Scientist: The target is ribosomal silencing factor RsfS from Alistipes: MLSGQYAARRAFFNRLLSNLILFSYLCKVIDTYWIFMSKLIETIVNAIEDKKGKDIVSLDLSGFDGAICSHFIVCNADSTTQVCAIAAEVEEQVFEKLGEKVWRIEGQQNGVWIAMDYVDVVVHIFQTELRGFYKLEELWADAPMVKYEYEE

The starting minibinder is: MSKKEKKKIDKKADKFIDENPKEVDLVIDGLDSIDEDMSDYDIRLLLMRLFILMRKFREALEED

Colleague: The structures and binding effects here, however plausible, are computed rather than measured.

Scientist: Is Leu45Phe + Met48Val worth making in the binder?

Colleague: Probably not; binding is predicted to fall. In helix 3, Leu45 rests on target Val119, and Met48 on target Cys69, Ser70 and Asp120. The variant has no reliable docked structure, so its contacts can't be read, and neither mutation can be singled out.

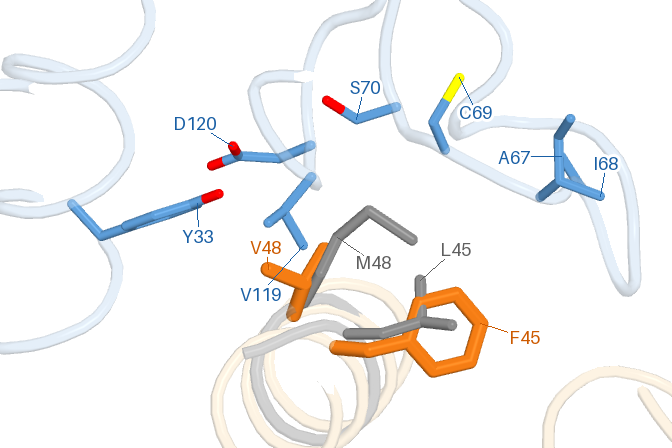
Leu45Phe + Met48Val near target Cys69, Ser70, Val119 and Asp120, with old side chains gray, new ones orange and target residues blue. The close-ups each come from a single predicted structure, whose polar contacts are dashed; the text follows the consensus of the predictions, so the two can differ.

Scientist: How would Glu23Leu change engagement with the target?

Colleague: It strengthens predicted engagement and becomes the running best. This helix 2 position keeps its backbone hydrogen bond to target Asp65 but no longer puts a negative charge beside it. That may help, though contacts also shift in helix 1, where binder Asp10 gains a salt bridge to target Arg10, so the cause is uncertain.

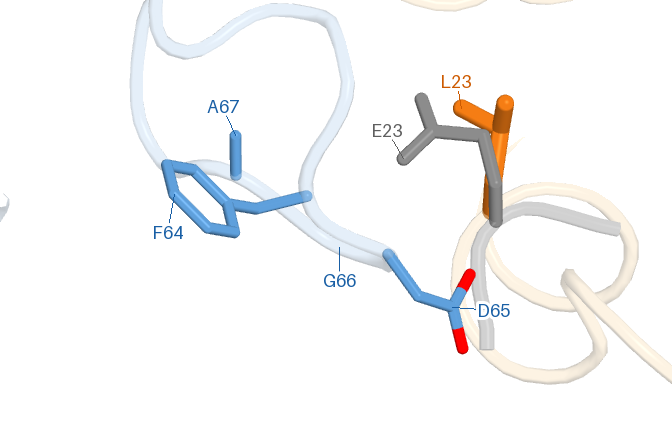
Glu23Leu beside target Asp65 and Gly66.

Scientist: True or false: Leu53Ala + Arg55Met binds less tightly than the running best.

Colleague: True, the prediction is weaker binding. In helix 3, Leu53 lies against target Phe12 and Phe13, whereas alanine only grazes Phe13. Met55 keeps arginine's contact with target Trp34 and adds Ile30, but loses the hydrogen bond to Ser62. Either loss could matter.

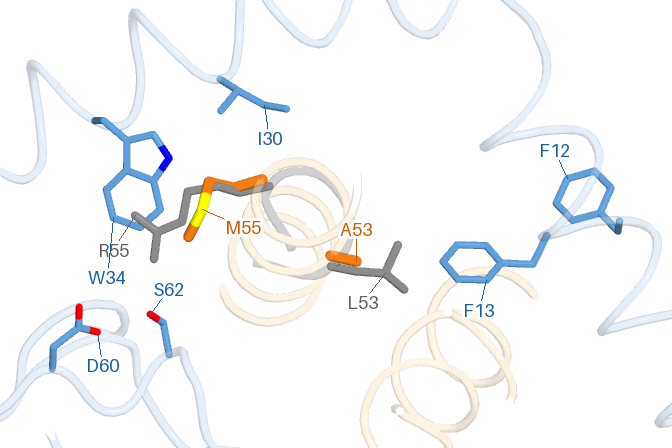
Leu53Ala + Arg55Met with target Phe12, Phe13, Trp34 and Ser62.

Scientist: Does Lys22Asn compromise binding?

Colleague: No, it's predicted to match the running best, which stays. Asparagine in helix 2 keeps lysine's packing and backbone hydrogen bond with target Asp65. It adds another hydrogen bond there, without evident benefit.

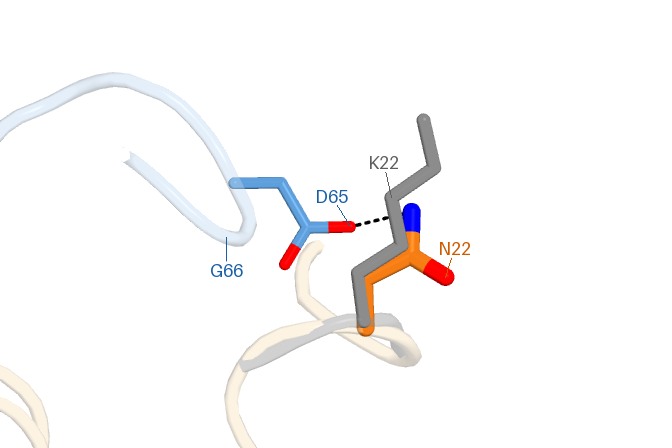
Lys22Asn next to target Asp65 and Gly66.

Scientist: What is the impact of Asp14Ser?

Colleague: Predicted binding strength is essentially unaffected. Serine in helix 1 keeps the hydrogen bond to target Tyr6 and gives up the salt bridge to Arg10, perhaps cheaply because binder Asp10 still pairs with that arginine.

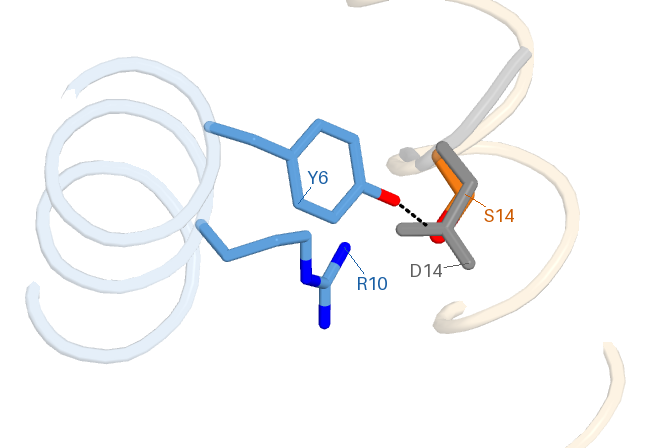
Asp14Ser with target Tyr6 and Arg10.

Scientist: Can Arg44Pro out-bind the running best?

Colleague: No, it's expected to fall short. Arg44 forms salt bridges with target Glu100 and Asp120 and touches Val119; proline contacts only Trp103 and Val119. Proline also lacks the backbone NH used in helical hydrogen bonding, so it may distort helix 3.

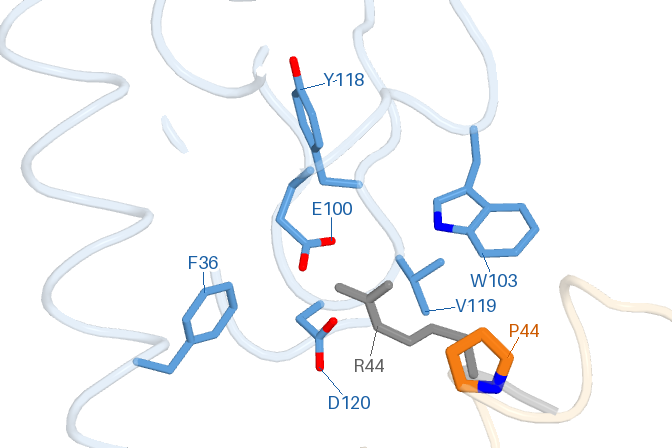
Arg44Pro near target Glu100, Trp103, Val119 and Asp120.

Scientist: Is Ile28Thr + Asp40Gly worthwhile?

Colleague: Not for binding; no real change is expected. In helix 2, threonine keeps isoleucine's contact with target Phe12 but loses Arg9. In helix 3, glycine gives up most of aspartate's contact with target Trp103. The pair is tolerated but isn't kept.

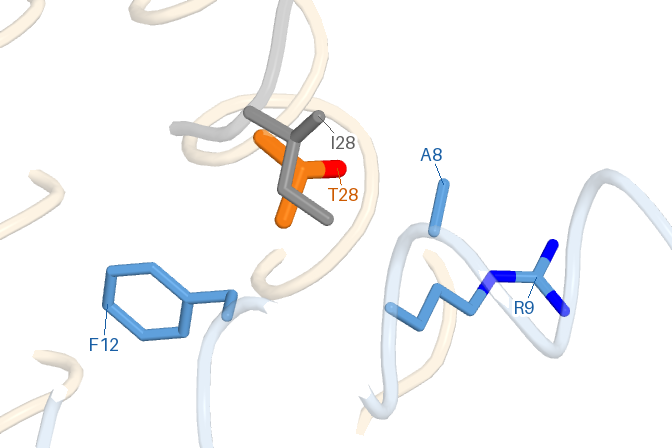
Ile28Thr beside target Arg9 and Phe12.

Scientist: How would Glu19Gln affect engagement?

Colleague: It leaves predicted engagement about the same. Both side chains only brush target Asp65 from helix 1, so the charge probably matters little.

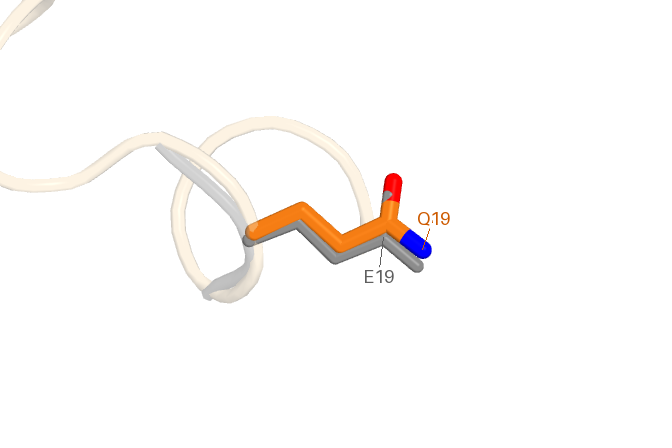
Glu19Gln, with no target residue near enough to be drawn.

Scientist: True or false: Arg44Asn + Met54Val binds less tightly than the running best.

Colleague: False; predicted binding is roughly equal. Asn44 loses both salt bridges but still touches target Val119. Further along helix 3, Val54 keeps target Leu26 and Ile30, trading methionine's Leu16 and Phe23 contacts for Cys27. Unless valine compensates, the bridges are dispensable, which suggests proline's problem is the backbone.

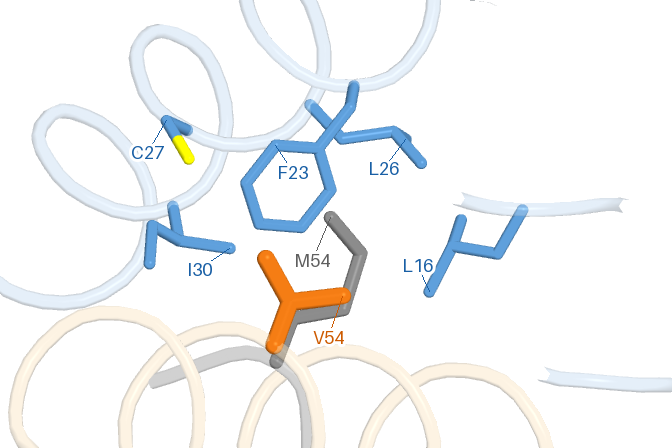
Met54Val among target Leu16, Phe23, Leu26, Cys27 and Ile30.

Scientist: Does Lys22Asn + Phe51Ala compromise binding?

Colleague: No, it's a predicted improvement and the new running best. Asn22 again adds its hydrogen bond to target Asp65. In helix 3, Phe51 touches target Val29, Ile30 and Tyr33; alanine loses Val29 but gains packing and a backbone hydrogen bond with Trp34. Since Lys22Asn alone ties, Phe51Ala probably drives the gain, perhaps by letting the helix settle closer.

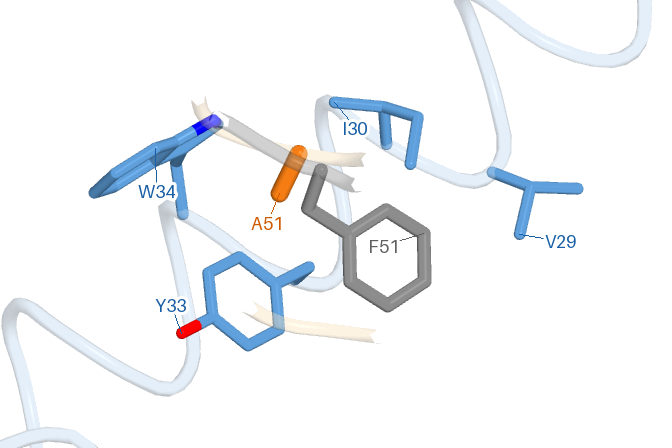
Phe51Ala facing target Val29, Ile30, Tyr33 and Trp34.

Scientist: What does Ala13Ile do to binding strength?

Colleague: Predicted strength increases, so this mutation is carried forward too. From helix 1, alanine touches only target Phe13, while isoleucine also reaches Arg10, a contact binder Ile17 gives up. The larger hydrophobic side chain plausibly fills the space by the aromatic ring and arginine's aliphatic stem.

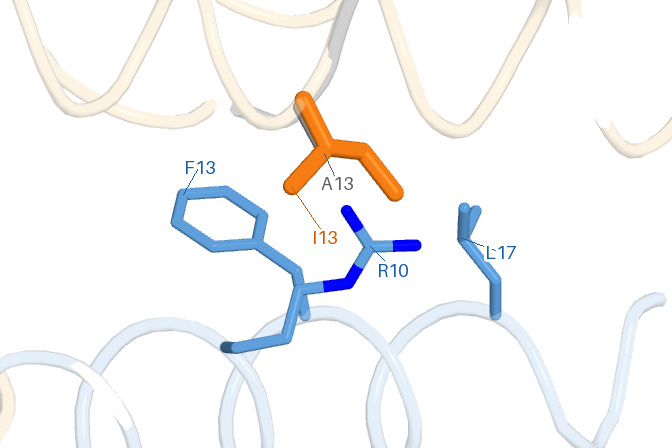
Ala13Ile with target Arg10, Phe13 and Leu17.

Scientist: Can Leu31Ile + Tyr41Ile out-bind the running best?

Colleague: No, the prediction is a tie. Position 31 in helix 2 hardly reaches target Phe12 either way. In helix 3, Ile41 still packs against target Trp103 and Val119 but loses tyrosine's contact and hydrogen bond with Asp117. Binder Arg55 gains bonds to target Asp60 and Ser62, which might offset that.

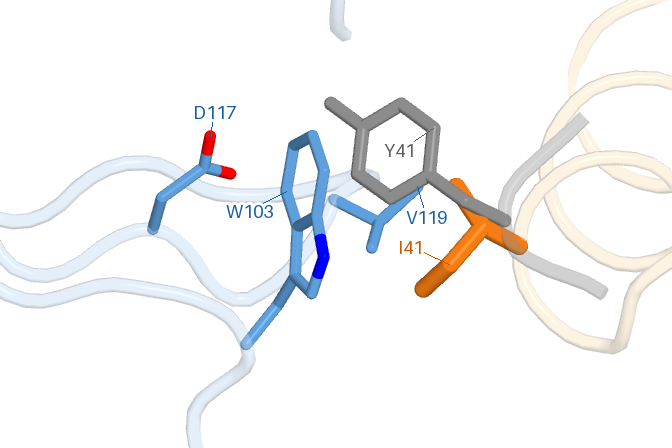
Tyr41Ile near target Trp103, Asp117 and Val119.

Scientist: Is Asn22His + Arg44Tyr worth it?

Colleague: Not for binding, which is expected to hold steady. His22 keeps the packing and backbone bond with target Asp65 but drops the extra hydrogen bond. Tyr44 rests on target Trp103 and Val119 without arginine's salt bridges, again suggesting that they are optional.

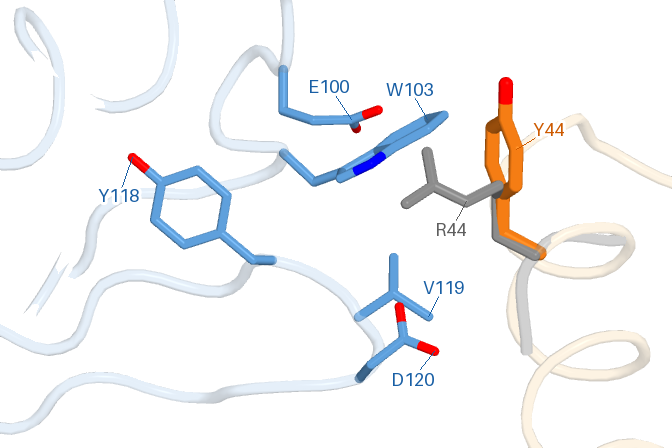
Arg44Tyr with target Glu100, Trp103, Val119 and Asp120.

Scientist: How would Ile28Gln change engagement?

Colleague: It weakens predicted engagement. Glutamine keeps target Phe12 and loses Arg9, but so does threonine in its tolerated pair, so the contacts alone don't explain this. A compact, branched side chain may suit the spot better than a long polar one.

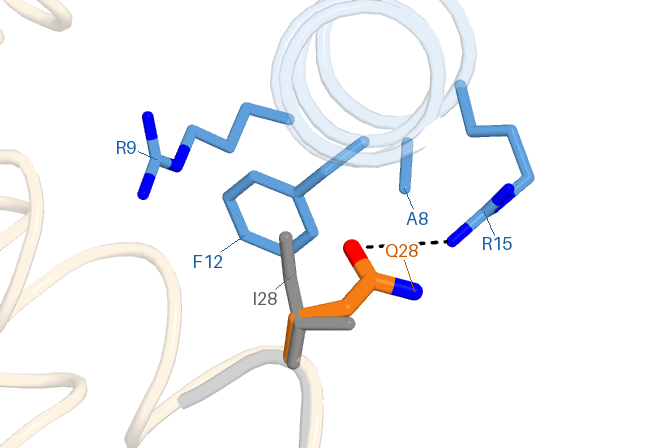
Ile28Gln beside target Arg9, Phe12 and Arg15.

Scientist: True or false: Leu45Met binds less tightly than the running best.

Colleague: False; the two are predicted to bind similarly. Methionine keeps leucine's contact with target Val119 and also reaches Ile68, but one flexible hydrophobic side chain seems about as good as the other.

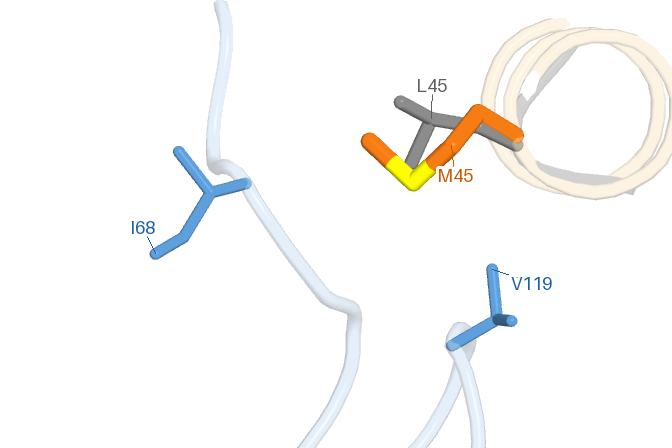
Leu45Met with target Ile68 and Val119.

Scientist: Does Leu23Asp + Tyr41Phe compromise binding?

Colleague: No, it's predicted to match the running best. Asp23 keeps the backbone bond to target Asp65 and returns a negative charge beside it, but adds packing there and a hydrogen bond to the Gly66 backbone, possibly compensating. So an acid isn't always costly here. Phe41 keeps target Trp103 and Val119 while losing Asp117, and binder Arg55 again bonds with target Asp60 and Ser62.

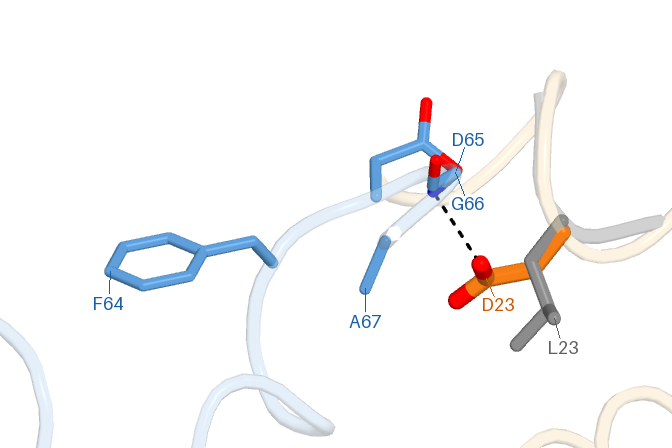
Leu23Asp next to target Asp65 and Gly66.

Scientist: Which design is best overall?

Colleague: The one with Ala13Ile + Lys22Asn + Glu23Leu + Phe51Ala. It is predicted to bind far better than the start, with a confidently modelled interface: MSKKEKKKIDKKIDKFIDENPNLVDLVIDGLDSIDEDMSDYDIRLLLMRLAILMRKFREALEED

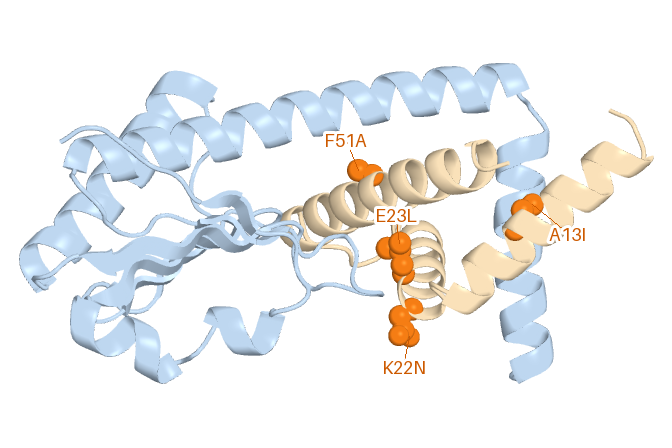
The final complex, with the target pale blue, the binder pale orange and side chains that differ from the start as orange spheres.

Scientist: So what does this target want from a binder?

Colleague: The predictions favor hydrophobic packing sized to each site. Binder Ile13, Ile28, Leu53 and Phe57 cover the patch around target Phe12 and Phe13, with isoleucine preferred to alanine at 13. Against target Ile30, Tyr33 and Trp34, a small alanine at binder position 51 appears better than phenylalanine. Binder positions 41 and 45 meet target Val119 and accept several hydrophobic side chains.

Binder positions 22 and 23 hold target Asp65 through backbone hydrogen bonds, with leucine favored over glutamate at 23. The salt bridges from binder positions 14 and 44 and the hydrogen bond from Tyr41 look replaceable. The predictions argue against proline at binder position 44, glutamine at 28, and the pairs Leu45Phe + Met48Val and Leu53Ala + Arg55Met.